The target is the protein IMPACT homolog from Crassostrea, possibly a single domain of it: MYITGKSVEDNGNRFIGHATTAISYKQIRKSIVEVMRKEGVPSATHNVYAFRFQGQDGTIHEGSDDDGEYGAGRHLLKSLTDHEINNVLVIVSRWFSGNKLGPRRFTHISEVGLSAAKKLANNGLRKCIVLIPQ

The starting binder is a nanobody, numbered sequentially along its chain: QVQLQESGGGLVQAGGSLRLSCAVSGSTVSSLDMGWYRQAPGKQREFVASIVMSRFIDYRDSVKGRFTISRDNAKNTVYLQMNSLKPEDTAVYYCNAIDPKDPDSDDEIDYWGQGTQVTVSS

Predicted structure:
């Protein structure tokens, strides 16, 4: 099951993020297929992803894929790392309008990717009824 | 019935190269999510590389830049090209496939080969 975050539109370009919990490479492989089967996602110009999870031995496993959006996967992964977001796969779909955005596209990718990841984390907190002090 | 058969393992000196092959029968390689795992004696089986939906490729960090997963649809075969081999790469290498085509089942079907031994001497 995956959570869809907010969308962004800029000069006809559309960006949206999807996030799912993942704690193994098997779950990463499975989750990519699930998100790619969502209506509209296969038609995106790029489906960029990043993941970060802690394995059973405590080791952090990371990966990313640009899917043709050069540098976007590493940028998205850095956003997850900078926000200490773990045990997650995040996929950002972009529909290219023909109008280039330059560096602004990375800002949008991070924004929609983090939106989905944070929404996933908040949903999990409410379900677990776990109160974090402060 | 999907069956996977690995080949190409052997003994190689550190710094050397090997190419592993995984022949697929009972299905087409393009319809499966293909991967490679490895297991050293006394350790848990660990992920090495995968190719999902014919386009999304991931590697374990310790092999990235040295190993390349690929496939040949005409030969119905997946490869693992292993360069710059290190003694810590010594393991039995297993081909793995996940068949995602049963959307009505919560169980994915995992297929495993019998494994091929890779030994890297110092």
């Amino acid at each position: 099951m995956y959570i869809t975050g907010k969308s962004v539109e800029d000069n006809g370009n559309r960006f949206i993020g999807h996030a799912t919990t993942a704690i193994s490479y098997k779950q990463i492989r499975k989750s990519i297929v699930e998100v790619m089967r969502k209506e509209g996602v296969p038609s995106a110009t790029h489906n960029v992803y990043a993941f970060r999870f802690q394995g059973q031995d405590g080791t952090i496993h990371e990966g990313s894929d640009d899917d043709g959006e050069y540098g976007a996967g590493r940028h998205l992964l850095k956003s997850l790392t900078d926000h200490e977001i773990n045990n997650v796969l995040v996929i950002v779909s972009r529909w290219f309008s023909g109008n280039k955005l330059g560096p602004r596209r990375f800002t949008h990718i991070s924004e929609v990717g983090l939106s989905a990841a944070k929404k996933l984390a908040n949903n999990g907190l409410r379900k677990c009824i776990v109160l974090i002090p402060q | 019935q999907v069956q996977l058969q690995e080949s190409g393992g052997g003994l190689v000196q550190a710094g050397g190269s090997l190419r592993l092959s995984c022949a697929v029968s009972g299905s087409t390689v393009s319809s499966l999510d293909m991967g490679w795992y490895r297991q050293a004696p006394g350790k848990q089986r660990e992920f090495v590389a995968s190719i999902v939906m014919s386009r999304f490729i991931d590697y374990r960090d310790s092999v990235k830049g040295r190993f390349t997963i690929s496939r040949d649809n005409a030969k119905n075969t997946v490869y693992l090209q292993m360069n710059s081999l290190k003694p810590e790469d010594t393991a039995v290498y297993y081909c793995n496939a996940i068949d995602p085509k049963d959307p009505d089942s919560d169980d994915e079907i995992d297929y495993w080969g019998q494994g091929t031994q890779v030994t890297v001497s110092s």

Every structure and binding outcome here is computed, not measured.

Does the binder bind the target better with D58L/P100W? Yes, it is predicted to bind better, and both changes are kept. In CDR2, D58 hydrogen-bonds to target Y49 and rests against F51, whereas leucine nestles among target I28, I32 and Y49. In CDR3, P100 offers a backbone hydrogen bond to target R37, while tryptophan spreads over K26, R29, K30 and V33 on the same helix. Binder K101 takes over the bond to R37. Both changes plausibly bury more nonpolar surface, but this trial cannot divide the credit.

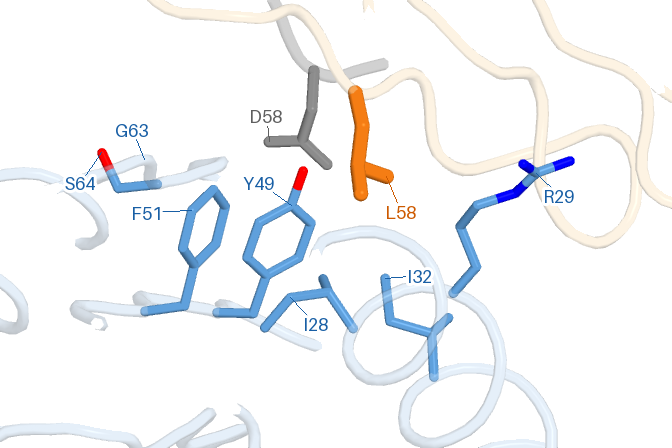
D58L is shown with the old side chain in gray, the new one in orange and target residues, including I28, I32, Y49 and F51, in blue. Each close-up shows one of several predicted models, with close polar atoms joined by dashes; some don't hold up in repeat predictions, and the text doesn't count them.

Is I57L/D102Y beneficial, detrimental or neutral? It is neutral in the prediction, so neither change is kept. Isoleucine and leucine at CDR2 position 57 both only graze target Y49 and D65. In CDR3, D102 just reaches target R37, and tyrosine finds no lasting partner. Binder D104 is no longer close to the like charge of target E34, but that brings no evident benefit.

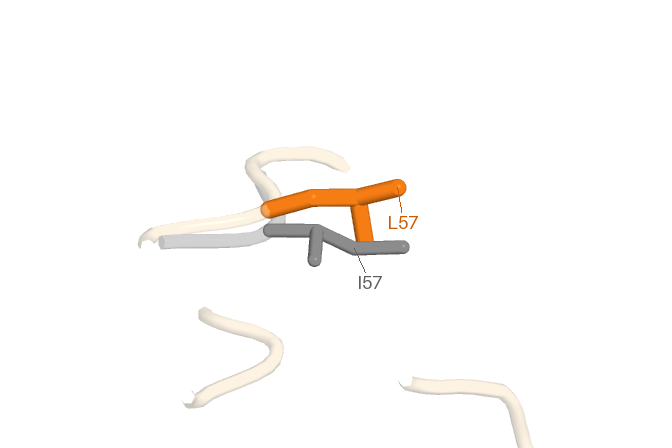
I57L is shown with no target residue near enough to be drawn.

How is I57T/P103L expected to compare with the best design so far? Binding is likely improved, and both changes carry forward. Where I57 only skims the target, T57 makes a backbone hydrogen bond to Y49, in a target strand. In CDR3, leucine keeps the contacts of P103 with target V33, E34 and R37 and adds K30, probably by covering the nonpolar stems of the charged side chains. Binder D104 also leaves the vicinity of target E34, while binder S105 loses a backbone bond to K30. The gain cannot be assigned to either change alone.

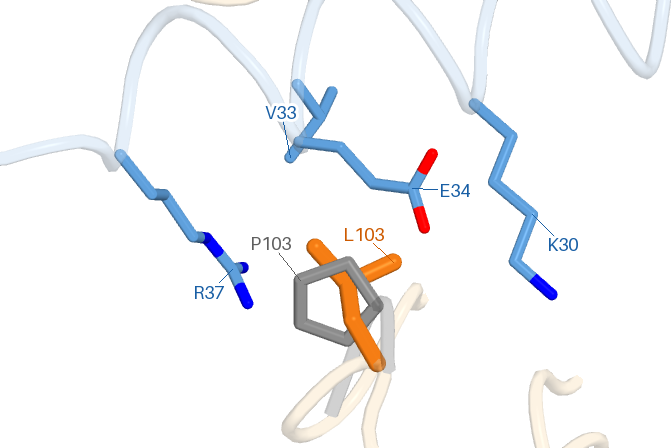
P103L is shown with target K30, V33, E34 and R37.

Would the F56W variant bind less well than the best design so far? No, it is predicted to bind about as well, and F56 stays. This CDR2 phenylalanine touches target I32, M36, N47, Y49 and D67. Tryptophan retains M36, N47 and D67 but gives up the other two. Elsewhere, binder K64 gains a salt bridge to target D65, and binder E108 loses one to K30. The larger ring seems to trade contacts without adding much.

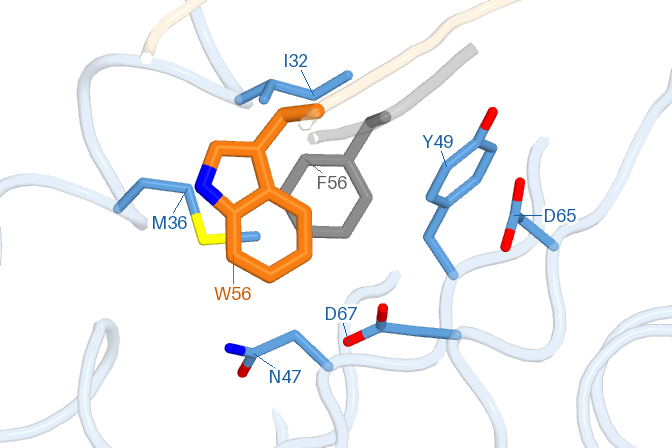
F56W is shown with target I32, M36, N47, Y49, D65 and D67.

Does D110E make the binder hold the target more tightly? No, predicted binding is about the same, so D110 remains. Either acid at this CDR3 position forms a salt bridge with target K26, which suggests that the flexible lysine accommodates both lengths. The bridge from binder E108 to target K30 disappears at little apparent cost.

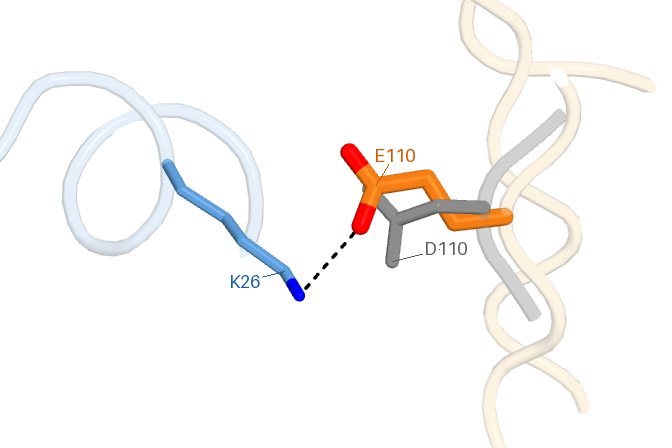
D110E is shown with target K26.

Does M53R help, harm or make no difference? Its computed effect is neutral, and it is not adopted. In CDR2, M53 lies against target V33 and M36, while arginine leaves them and only brushes P42. Binder V52 shifts from target I32 to V33, and binder R55 gains a hydrogen bond to the backbone of target A44. These adjustments may offset the loss of methionine's nonpolar contacts.

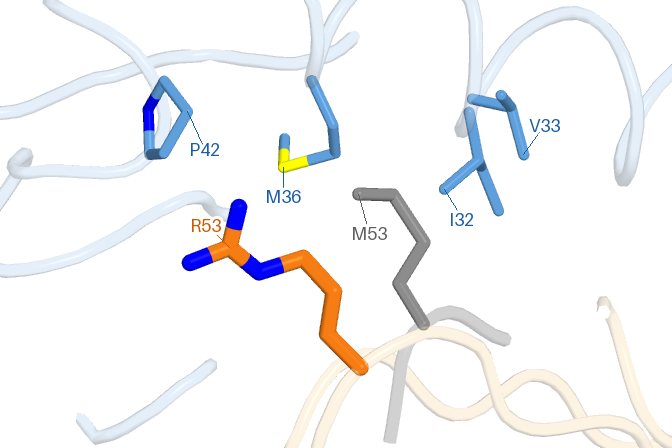
M53R is shown with target I32, V33, M36 and P42.

What is the expected outcome of L58F/N96R against the best design so far? Binding is likely much impaired, and the pair is dropped. Before the changes, L58 sits among target Y25, I28, Y49 and F51, and N96, at the base of CDR3, hydrogen-bonds to target R29. The variant cannot be placed reliably on the target, so its contacts are unknown. An arginine could repel R29, and phenylalanine could crowd the leucine's site, but neither idea is tested separately.

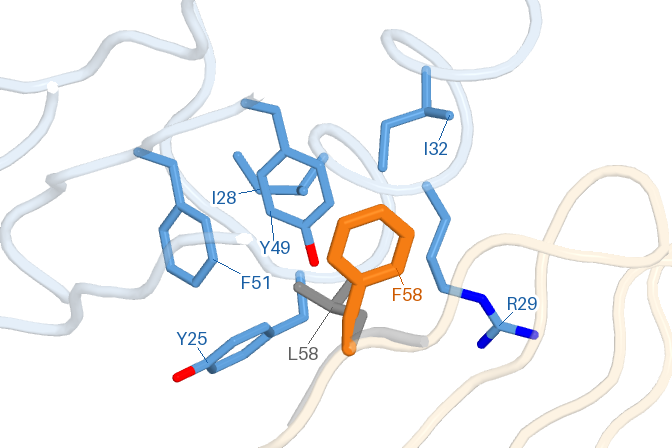
L58F is shown on the earlier design's pose, with target Y25, I28, R29, I32, Y49 and F51.

Would V52Y weaken binding relative to the best design so far? No, the variant is predicted to bind better, and Y52 is carried forward. Valine at this CDR2 position touches target R29 and I32, whereas tyrosine reaches farther along the helix to V33 and M36. Binder M53 yields those two residues and moves to target P42. Binder F47 gains contact with R29, and binder R55 bonds to the backbone of A44. Similar neighboring adjustments accompany the neutral M53R, so the ring's cover of the hydrophobic patch is the likelier source of the gain.

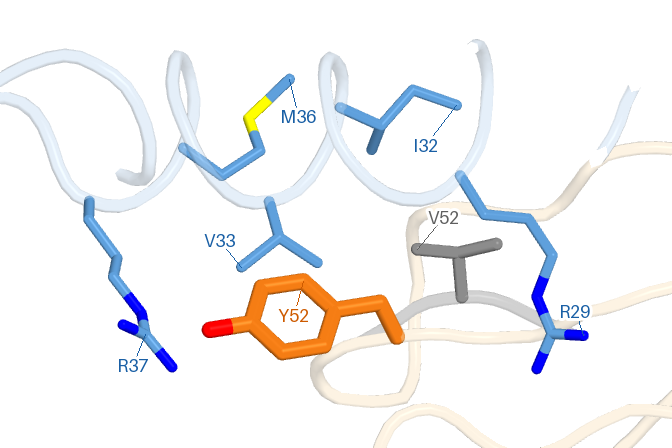
V52Y is shown with target R29, I32, V33, M36 and R37.

Does the binder do better with D33G? No, it is predicted to bind far worse, and D33 is retained. This CDR1 aspartate holds target R29 through both a backbone hydrogen bond and a salt bridge. Glycine preserves only the backbone bond. Binder W100 also loses target K26, and the links from binder K64 to D65 and binder K101 to R37 break. The acid probably balances the arginine's charge, though glycine's flexibility may also unsettle the loop.

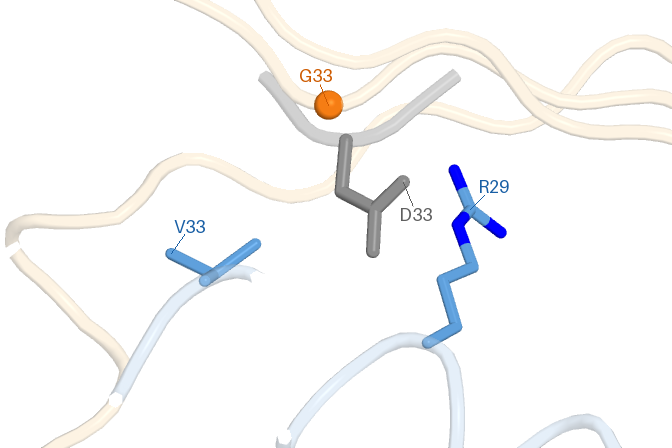
D33G is shown with target R29 and V33.

Is D33I/N96L favorable, unfavorable or neutral? It is strongly unfavorable in the prediction, so both changes are discarded. Binder D33 and N96 are both polar partners of target R29, and their replacements have side chains that can neither pair with its charge nor accept its hydrogen bonds. No dependable bound arrangement emerges for the variant. A plausible reading is that enclosing the arginine without those partners is costly, although the share of each change is unknown.

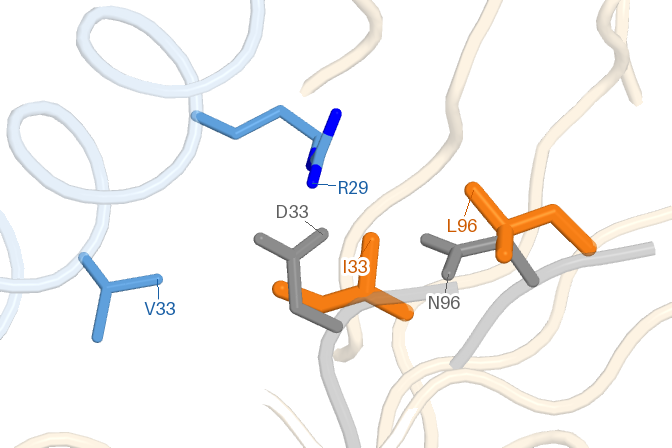
D33I/N96L is shown with target R29 and V33.

How should G35E fare against the best design so far? Binding is likely severely impaired, and G35 stays. This CDR1 glycine makes only slight contact with target R29, while glutamate presses against it and forms a salt bridge. However, R29 loses the backbone bond from binder D33, the hydrogen bond from binder Y37 and its contact with binder F47. Glycine seems to leave room that the arginine needs, so even a complementary charge can disrupt the site.

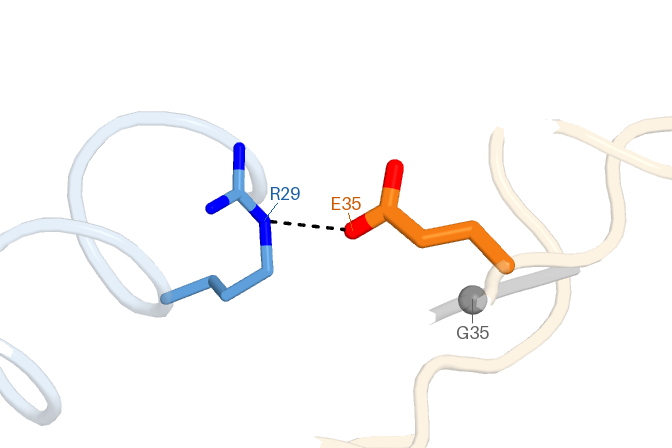
G35E is shown with target R29.

Would the W100P variant bind less well than the best design so far? Yes, far less well according to the prediction, so W100 is kept. Restoring the starting proline shrinks a contact spanning target K26, R29, K30 and V33 to V33 alone. Proline regains its backbone bond to target R37, but binder K101 loses its own. This single reversal shows that tryptophan matters in the current design, most likely because its broad ring covers neighboring turns of the helix.

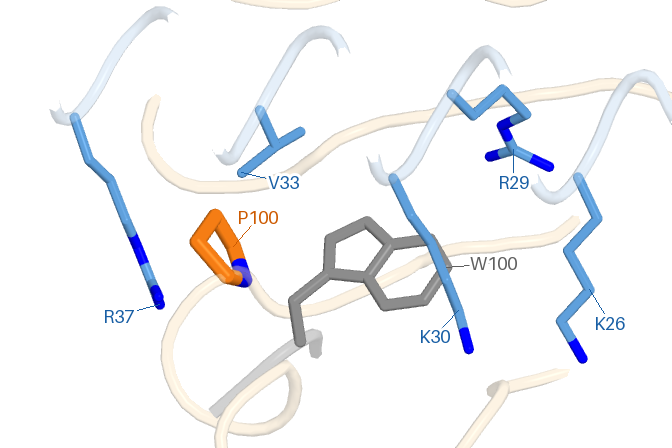
W100P is shown with target K26, R29, K30, V33 and R37.

Does D33L/G35A improve binding? No, the computed binding is worse, and neither change is kept. L33 preserves the backbone bond to target R29 and lies against R29 and V33, but cannot form the aspartate's salt bridge. A35 touches R29 more fully than glycine does. Meanwhile, binder W100 shifts away from target K26, R29 and K30 toward R37. The added nonpolar contact apparently fails to repay the missing charge pair and the displaced ring, though the two changes are not separated.

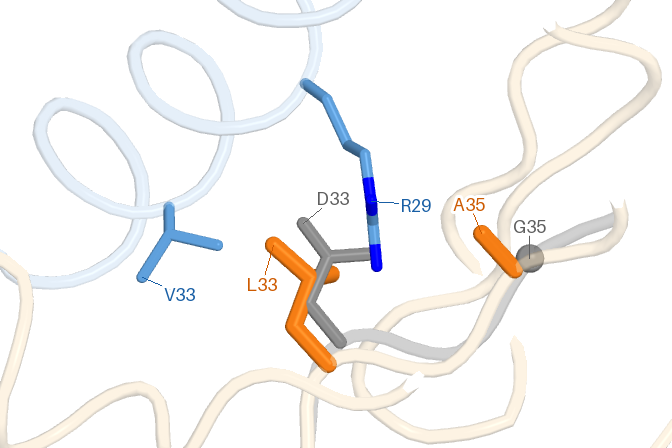
D33L/G35A is shown with target R29 and V33.

Is S50R/F56W beneficial, detrimental or neutral? It is predicted to be highly detrimental, and the best design so far stands. In CDR2, the small S50 lies against target R29, and F56 meets target M36 and N47. The variant's placement is too uncertain to give contacts. Since F56W alone is neutral in an earlier design, suspicion falls on S50R, which would put bulk and positive charge beside R29. That remains an inference, because tryptophan could behave differently now that binder Y52 is present.

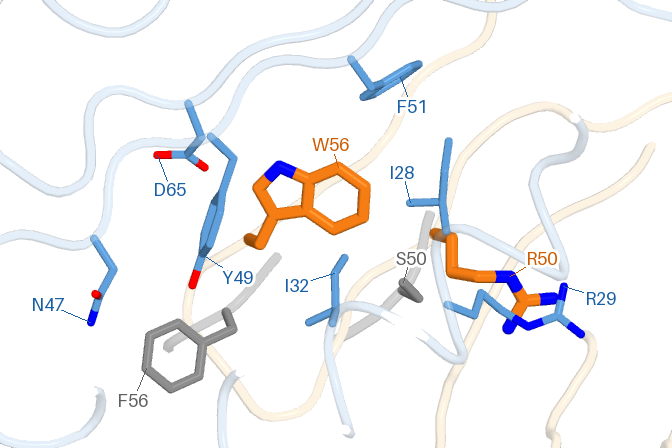
S50R/F56W is shown with target residues including R29, I32, N47 and Y49.

What is expected of Y52V/W100P relative to the best design so far? Binding is likely greatly impaired, so Y52 and W100 remain. Valine retreats from target V33 and M36 to R29 and I32, and proline exchanges tryptophan's broad contact for a backbone bond to target R37. Binder D33 also loses its salt bridge to R29. Binder M53 and F56 recover some nonpolar contacts, evidently too little to compensate. W100P alone already brings a large predicted loss, so this trial says little about Y52V.

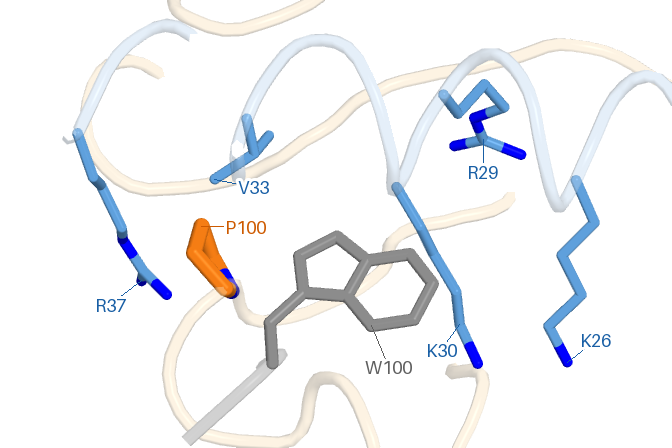
W100P is shown with target K26, R29, K30, V33 and R37.

The best design overall carries V52Y/I57T/D58L/P100W/P103L and is predicted to bind far better than the start, with a confidently modelled interface: QVQLQESGGGLVQAGGSLRLSCAVSGSTVSSLDMGWYRQAPGKQREFVASIYMSRFTLYRDSVKGRFTISRDNAKNTVYLQMNSLKPEDTAVYYCNAIDWKDLDSDDEIDYWGQGTQVTVSS

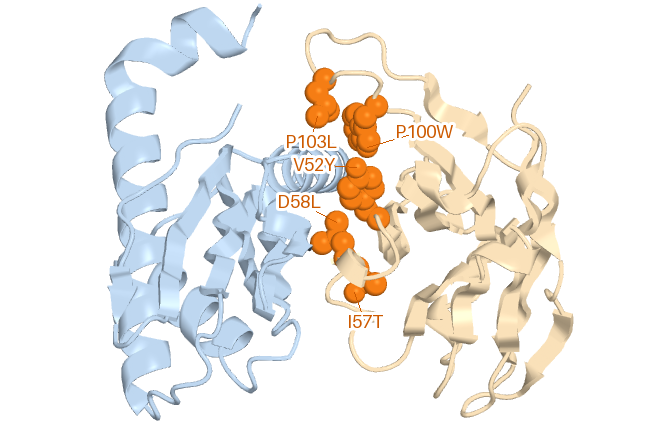
The final complex is shown with the target in pale blue, the binder in pale orange and the side chains that differ from the start as orange spheres.

The predictions favor a binder that gives target R29 a roomy, polar site. Binder D33 supplies negative charge, Y37 and N96 supply hydrogen bonds, F47, S50 and I98 line the site, and G35 leaves space. Around it, they favor large side chains along the target helix: W100 across K26, R29, K30 and V33, Y52 over V33 and M36, and L103 between K30 and R37. Where that helix meets the target's strands, the favored design places L58 against I28, I32, Y49 and F51, an aromatic ring at binder position 56, and the backbone of T57 against Y49. Support for T57, L58 and L103 comes only from paired changes.

At the edges, binder D106 pairs with target K30, E108 and D110 with K26, R55 with D67, and K64 with D65. The predictions tolerate either acid at binder position 110 and, before Y52 is introduced, arginine at 53 or tryptophan at 56. They disfavor removing the acid at binder position 33, filling position 35 with glutamate, returning W100 to proline and, on the evidence of paired changes, placing another arginine beside target R29.